Substitutions in a minibinder against a Corynebacterium META domain-containing protein

The target was a META domain-containing protein from Corynebacterium, possibly one domain of it, with the sequence: MGAQLPGVPAMTVCRTGFLCCTVAFTTALAGCSAAQPEVINSTWQITNVYTNPETPSGLPDSVAGTATMVFGDSTVAGFTGCAPFQGRVSFTKDGAAVKPSEANHVEFHDMEIHEADCTGKERFFHDALADMLHGGFSMSRDGEDLILTTDGEDVDRPGIRLVD

The starting design was an 88-residue minibinder: QFNFRLKMIPRDDHYQVFVILQDDDGENNDVLSVQVPEEGLEEFLKEFAEFAEELQEEFDEDDDDDDEEYRKALKLLRKFSKRYNRLQ

Predicted starting complex, target first:
């Protein structure tokens, strides 16, 4: 069910819930040839949380597709798979503030991660994200995927893989 | 000038509502989220519509530059979001 609000463009209804059916037929060509997804205006899915080399990083099927992160120029909001979160971000390149499209570094601050009542593997990833989303990350791409890697000098640094 | 968009994602027992603020030229874009129980969705939409309408009316009569208006709007949106989330 999509809700319409006065003063909000009609195109915002439920992220175009109908888009999947119609756009899939027509975007077989257009979507495949598109440039890399922009950092903002994308709903990123969190597919992996890298904690240490010996721990599997993939989110369990129970929360696959629900763990999300959305960026603005100074804001971030999302869902760990268990609980929502939101906060502020600062995008930089070589220490200078830049727009997200030019940035190679993002810092999370003033983060609010809601309490979760989930357990098991889902809780493990929720807790890992809650611990991780309060500092600086280098930003890089693996194909179209956005990789956030915690600051530091270690080779196997914790991080997050985001897929559009 | 600025615009609001809502993206609502169903969760187990509520909606996560992303509130997206954009200025007219698309130079600035920001997002917050609100957790809205299913039974409270109609009231939230009414409250948000009133908030958005009041904000638009306030800035439609003003000749401040667009960057100042956007920053004020974002600040007020943050306050709205925090107040609503704390009431749940």
């Amino acid at each position: 069910m999509g809700a319409q609000l006065p003063g909000v463009p009609a195109m915002t209804v439920c992220r175009t819930g109908f888009l999947c059916c119609t756009v899939a037929f027509t975007t077989a060509l257009a979507g495949c040839s598109a440039a890399q997804p922009e950092v903002i205006n994308s709903t990123w899915q969190i597919t992996n949380v890298y904690t240490n080399p010996e721990t599997p990083s993939g989110l369990p099927d129970s929360v696959a597709g629900t763990a999300t992160m959305v960026f603005g120029d100074s804001t971030v909001a999302g869902f760990t798979g268990c609980a929502p979160f939101q906060g502020r971000v600062s995008f930089t390149k070589d220490g200078a503030a830049v727009k997200p499209s030019e940035a190679n570094h993002v810092e999370f601050h003033d983060m609010e991660i809601h309490e979760a009542d989930c357990t098991g593997k889902e809780r493990f990833f929720h807790d890992a994200l809650a611990d991780m989303l309060h500092g600086g990350f280098s930003m890089s791409r693996d194909g179209e995927d956005l990789i956030l890697t915690t600051d530091g000098e270690d080779v196997d640094r914790p991080g997050i893989r985001l897929v559009d | 000038q600025f615009n609001f968009r809502l993206k609502m994602i169903p969760r187990d027992d509520h909606y996560q509502v992303f509130v997206i603020l954009q200025d007219d030229d698309g130079e600035n874009n920001d997002v917050l989220s609100v957790q809205v129980p299913e039974e409270g969705l109609e009231e939230f939409l009414k409250e948000f519509a009133e908030f958005a309408e009041e904000l638009q009316e306030e800035f439609d009569e003003d000749d401040d530059d667009d960057d100042e208006e956007y920053r004020k709007a974002l600040k007020l949106l943050r306050k709205f979001s925090k107040r609503y989330n704390r009431l749940q």

Every structure and every effect on binding was a computational prediction, not a measurement.

The first variant combined Q16H in the binder's second strand with D30L, S33N and Q35M in its third. Originally, Q16 hydrogen-bonded to target G78, D30 to target D73, S74 and T75, and S33 to target Q86, while Q35 rested on target P84. The model suggested that the set greatly hindered recognition relative to the starting design. The binder shifted, placing L30 against target V70, F71 and T75 to A77, and its N28 took over the backbone bonds from its N29 to target D73. The third strand appeared to have slipped by one residue, though no single substitution could be blamed.

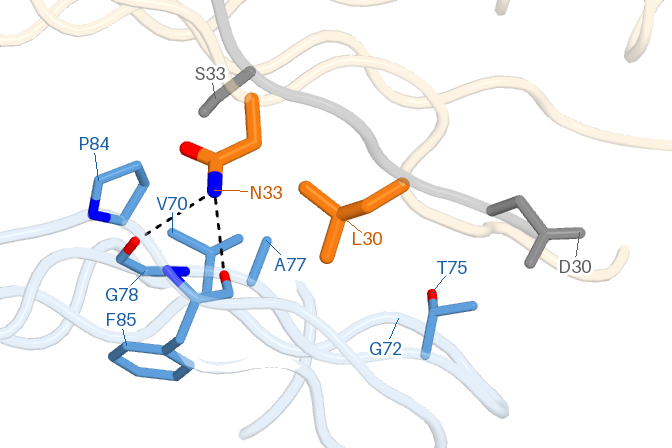
D30L and S33N near target V70, T75, A77 and F85, with old side chains in gray, new ones in orange and target residues in blue. These views use one predicted model apiece and draw its polar contacts as dashes; the text follows the consensus of the predictions, so the two can differ.

D30H changed only the aspartate that bonded to target D73, S74 and T75. Predicted affinity worsened. Histidine still lay against target T75 but made none of those hydrogen bonds, suggesting that they outweighed any repulsion between the aspartate and target D73.

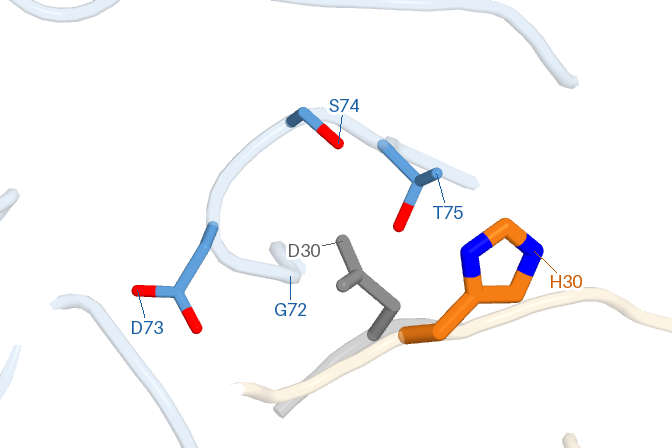
D30H beside target G72, D73, S74 and T75.

F4L and F18Y altered a first-strand residue with no stable target contact and a second-strand ring lying on target V70, A77 and G78. Modelled binding was far worse than that of the starting design. Tyrosine kept that packing and added a hydrogen bond to target T68, but the binder moved and its D30 lost the bond to target D73. Either the added hydroxyl or a change within the binder at position 4 might have been responsible.

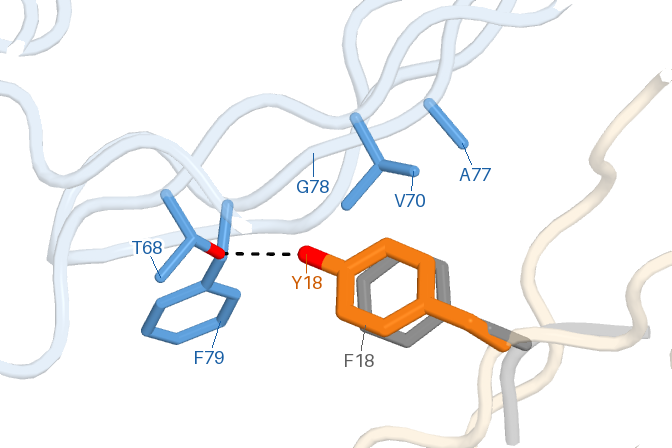
F18Y among target T68, V70, A77, G78 and F79.

R11V and N29V came next. In a binder loop, R11 bonded to the backbone of target T66 and touched target F79; in the third strand, N29 touched target I40 and paired backbone to backbone with target D73. This variant was expected to bind far less avidly than the starting design. It could not be placed reliably on the target, leaving no contacts to interpret.

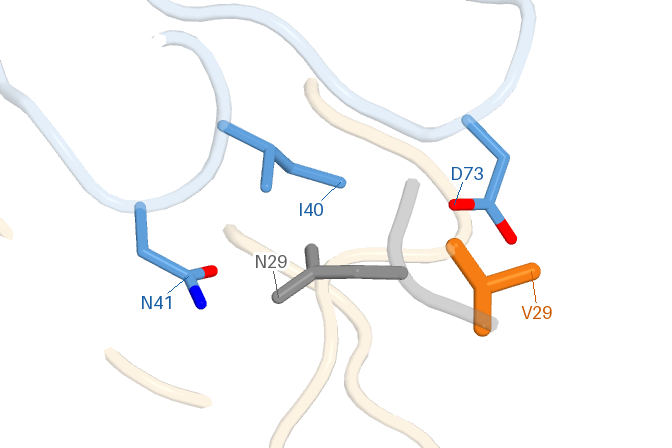
N29V near target I40, N41 and D73.

Another variant joined R5G and S33V in the strands with F48Y and A49L in the first helix. R5 had grazed target N41 and S33 had bonded to target Q86, whereas the helix residues had no lasting contacts. The model suggested much poorer recognition than for the starting design. The bound arrangement was too uncertain to explain the loss, although glycine generally destabilizes strands.

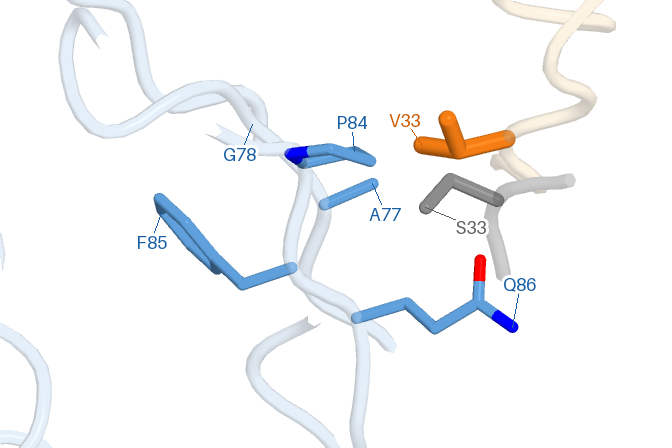
S33V near target A77, G78, P84, F85 and Q86.

L45E placed a charge at a first-helix position without consistent target contact. Computed affinity fell below that of the starting design. Glutamate also found no partner, yet the binder shifted and its R11 bonded to target G65 instead of T66. Losing the leucine may have disturbed the binder's own packing.

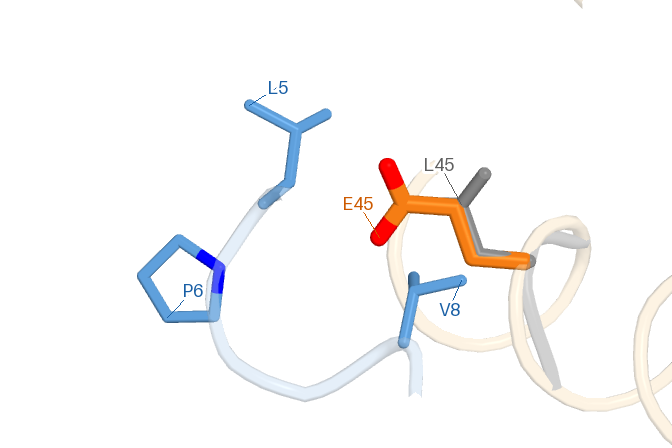
L45E with target L5, P6 and V8.

V31Q was paired with A49L, at a helix position that did not engage the target. V31, in the third strand, nestled among target V70, F71, T75, V76 and A77. Predicted binding was worse than that of the starting design. As the binder shifted, glutamine retained only the contact with target V70 and a backbone bond to target T75. A polar amide probably suited this largely hydrophobic patch poorly, though A49L could have contributed.

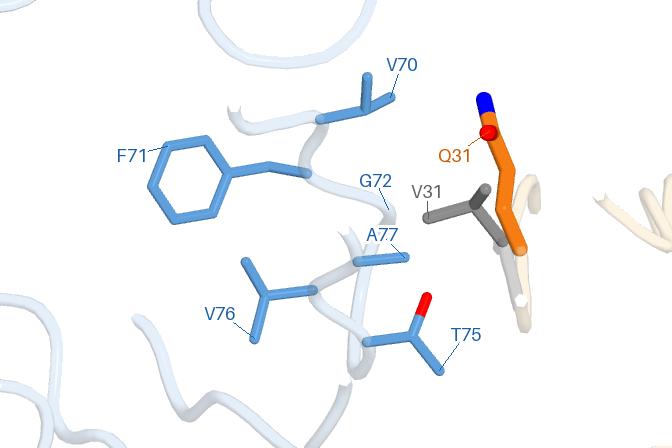
V31Q among target V70, F71, T75, V76 and A77.

L6M, R11V, Q35A and S81D were introduced together. L6, in the first strand, had no regular partner; R11 met target T66 and F79, Q35 met target P84, and S81, in the second helix, bonded to target Q86. The variant was expected to bind much less avidly than the starting design. In an altered pose, V11 still touched both partners without hydrogen bonding, A35 lost target P84, and D81 kept the bond to target Q86. Shortening residues 11 and 35 plausibly mattered, but the effects were inseparable.

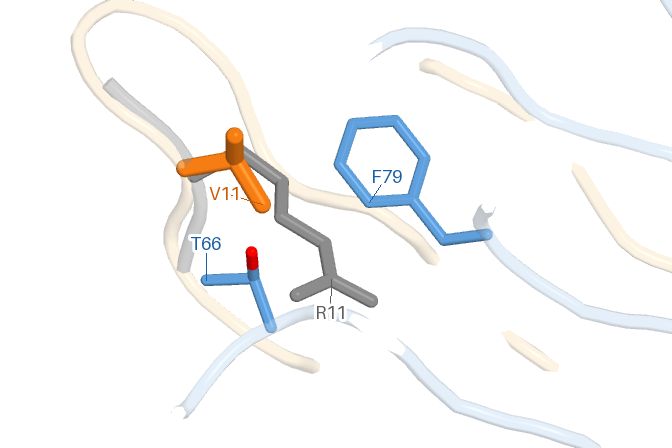
R11V beside target T66 and F79.

F48W enlarged a first-helix ring that had no stable target contact. The model suggested that this severely hindered recognition compared with the starting design. Tryptophan reached target M11, and the binder's R11 moved from target T66 to G65, as it had with L45E. The bulkier ring may have displaced the binder at a cost exceeding the value of its new contact.

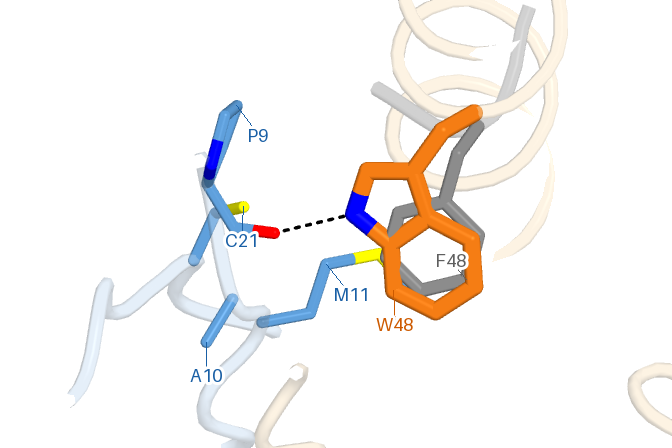
F48W near target P9, A10, M11 and C21.

E27L replaced a loop residue whose backbone bonded to target K99. Predicted affinity was about the same, and the starting design was retained. Leucine made the same backbone bond, which probably explained why the side chain mattered little.

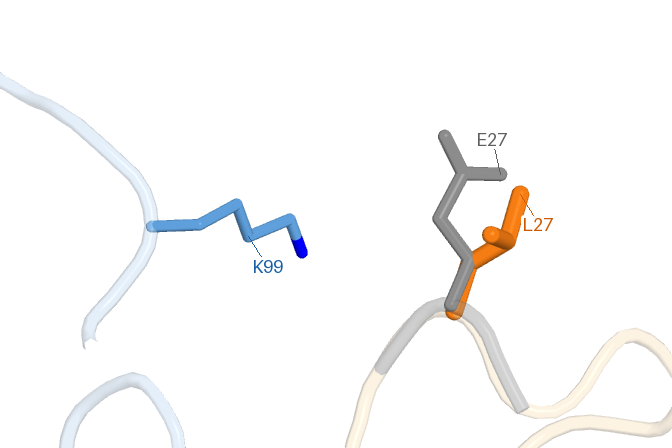
E27L beside target K99.

F18I exchanged the ring lying on target V70, A77 and G78 for a smaller, branched side chain. Modelled binding was better than that of the starting design, and this became the best design so far. Isoleucine only brushed target A77, and binder V31 lost its contact with that residue, so the contacts did not explain the gain. Isoleucine's preference for strands or its smaller bulk may have helped.

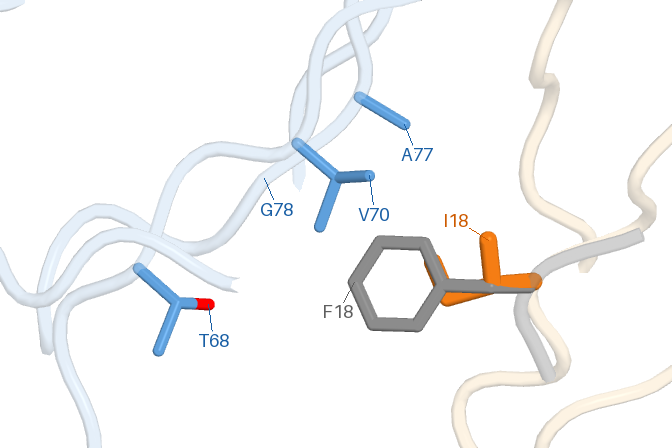
F18I among target T68, V70, A77 and G78.

With I18 carried forward, R11V was tested alone, replacing an arginine that lay against target F79. The variant was expected to bind far less avidly than the best design so far. Valine kept that contact, while elsewhere some contacts formed and others broke, including the bond from binder D30 to target D73. These changes offered no clear explanation, although arginine's length or positive charge might have been important.

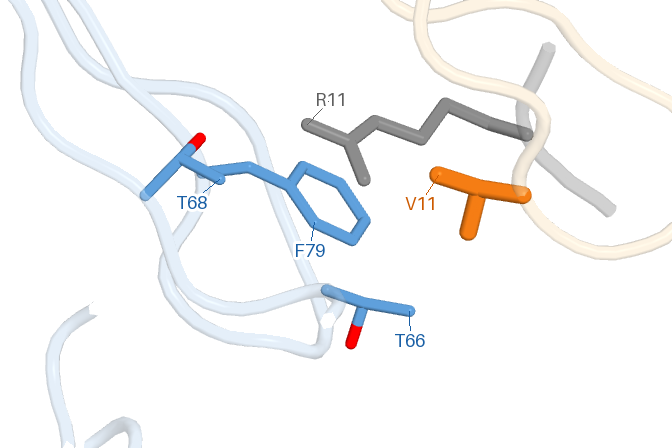
R11V near target T66, T68 and F79.

N29T changed the third-strand residue that touched target I40 and paired with target D73. The model suggested essentially unchanged recognition, and the substitution was not adopted. Threonine preserved both interactions, presumably because the pairing relied on backbone atoms.

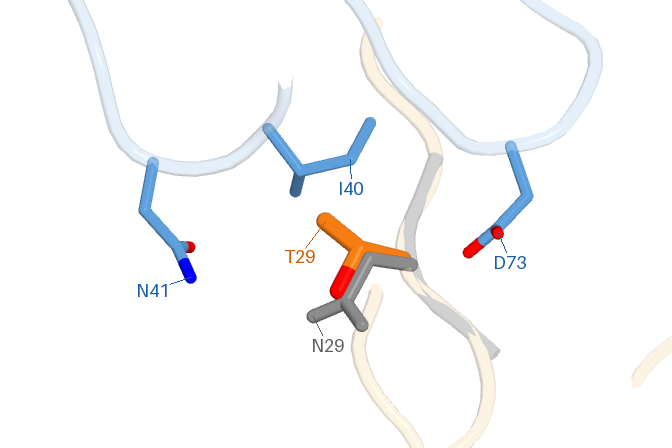
N29T near target I40, N41 and D73.

The next variant combined S33P, Q56L, F59L and K82R. S33 had bonded to target Q86, and K82, in the second helix, had formed a salt bridge with target E112; Q56 and F59, in the first helix, lacked persistent contacts. Predicted affinity improved, and all four substitutions entered the best design so far. The binder shifted, with proline settling against target A77, F79, P84 and Q86, and arginine adding packing to the salt bridge. Proline's nonpolar ring plausibly suited that patch, but no substitution could be credited individually.

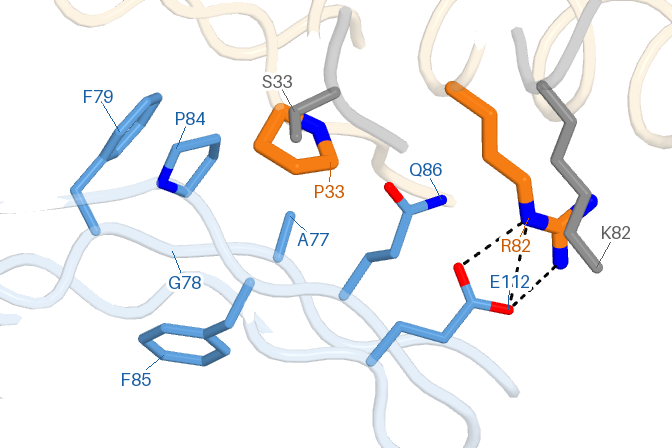
S33P and K82R with target A77, F79, P84, Q86 and E112.

N29T was then combined with L32F in the same strand. N29 still engaged target I40 and D73, while L32 only skimmed target A77 and Q86. Computed binding was better than that of the best design so far, and both substitutions were kept. Threonine preserved the existing contacts, and phenylalanine lay against target T75. The new aromatic packing was the likelier cause, since N29T alone had been neutral, albeit in an earlier design.

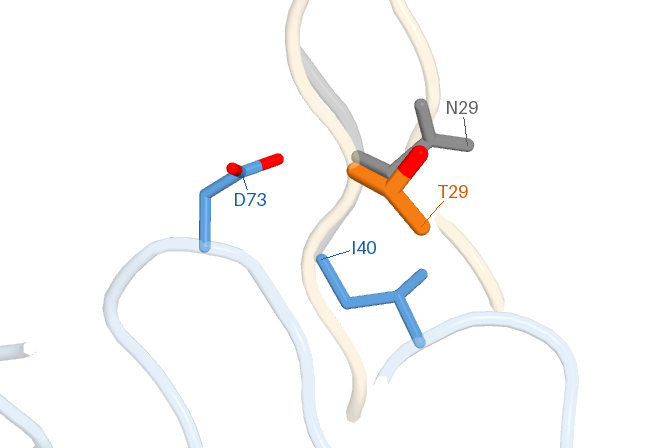
N29T beside target I40 and D73.

R5G, L45K, L74M and R86F followed. R5 lightly touched target T12, and L45 had no stable contact; in the second helix, L74 grazed target S74 and T75, and R86 formed a salt bridge with target E112. The variant was expected to bind less avidly than the best design so far. The binder moved, and of the new residues only M74 kept even a light contact. The lost salt bridge was one plausible cause, as was disruption of the fold by G5 or K45.

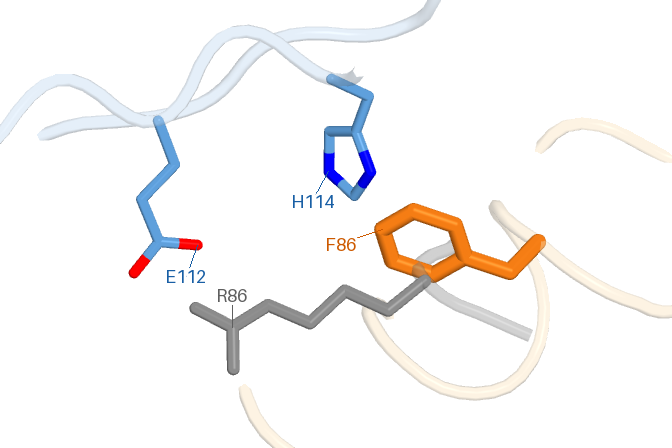
R86F near target E112 and H114.

P33S and L56P removed the proline lying on target A77, F79, P84 and Q86 and introduced another at a first-helix position outside the interface. The model suggested poorer recognition than for the best design so far. The pose changed, and serine made only glancing contacts with target A77 and P84 to Q86. This was consistent with useful packing by P33, but proline at position 56 could also have distorted the helix.

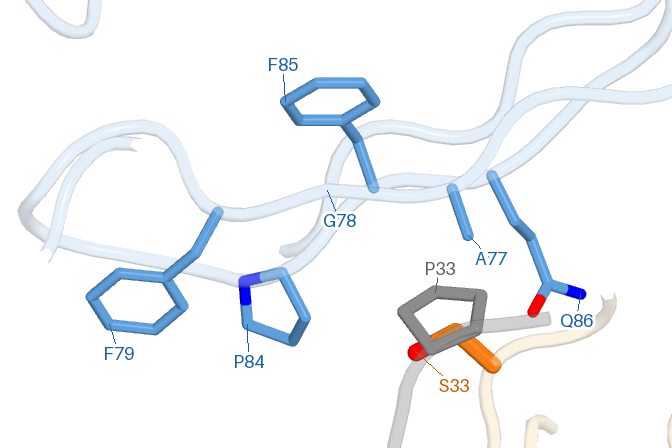
P33S among target A77, F79, P84, F85 and Q86.

The best design overall carried F18I, N29T, L32F, S33P, Q56L, F59L and K82R, and was predicted to bind far better than the starting design. Its sequence was: QFNFRLKMIPRDDHYQVIVILQDDDGENTDVFPVQVPEEGLEEFLKEFAEFAEELLEELDEDDDDDDEEYRKALKLLRKFSRRYNRLQ

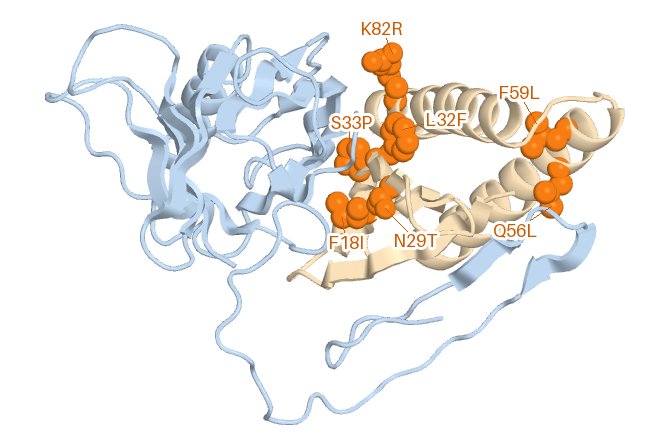
The final complex, with the target in pale blue, the binder in pale orange and the substituted side chains as orange spheres.

Taken together, the predictions favored an interface carried by the binder's third strand. They supported asparagine or threonine at 29 for backbone pairing with target D73, aspartate at 30 for hydrogen bonds to target S74 and T75, and valine at 31 against the hydrophobic patch around target V70. Phenylalanine at 32 and proline at 33 extended the packing to target T75, F79 and P84, although both were gained only alongside other substitutions. Around this strand, the predictions preferred isoleucine to phenylalanine at 18, where it finally touched target V70 and F79, and strongly preferred arginine to valine at 11. The best design also presented positive side chains at 82 and 86 to target E112, while binder position 27 had accepted glutamate or leucine.

The predictions argued against removing the hydrogen bonds of binder D30 and, less directly, against a polar residue at 31. They also disfavored a charge at 45 or tryptophan at 48, even though the original residues made no stable contact with the target. New contacts alone did not ensure better predicted binding.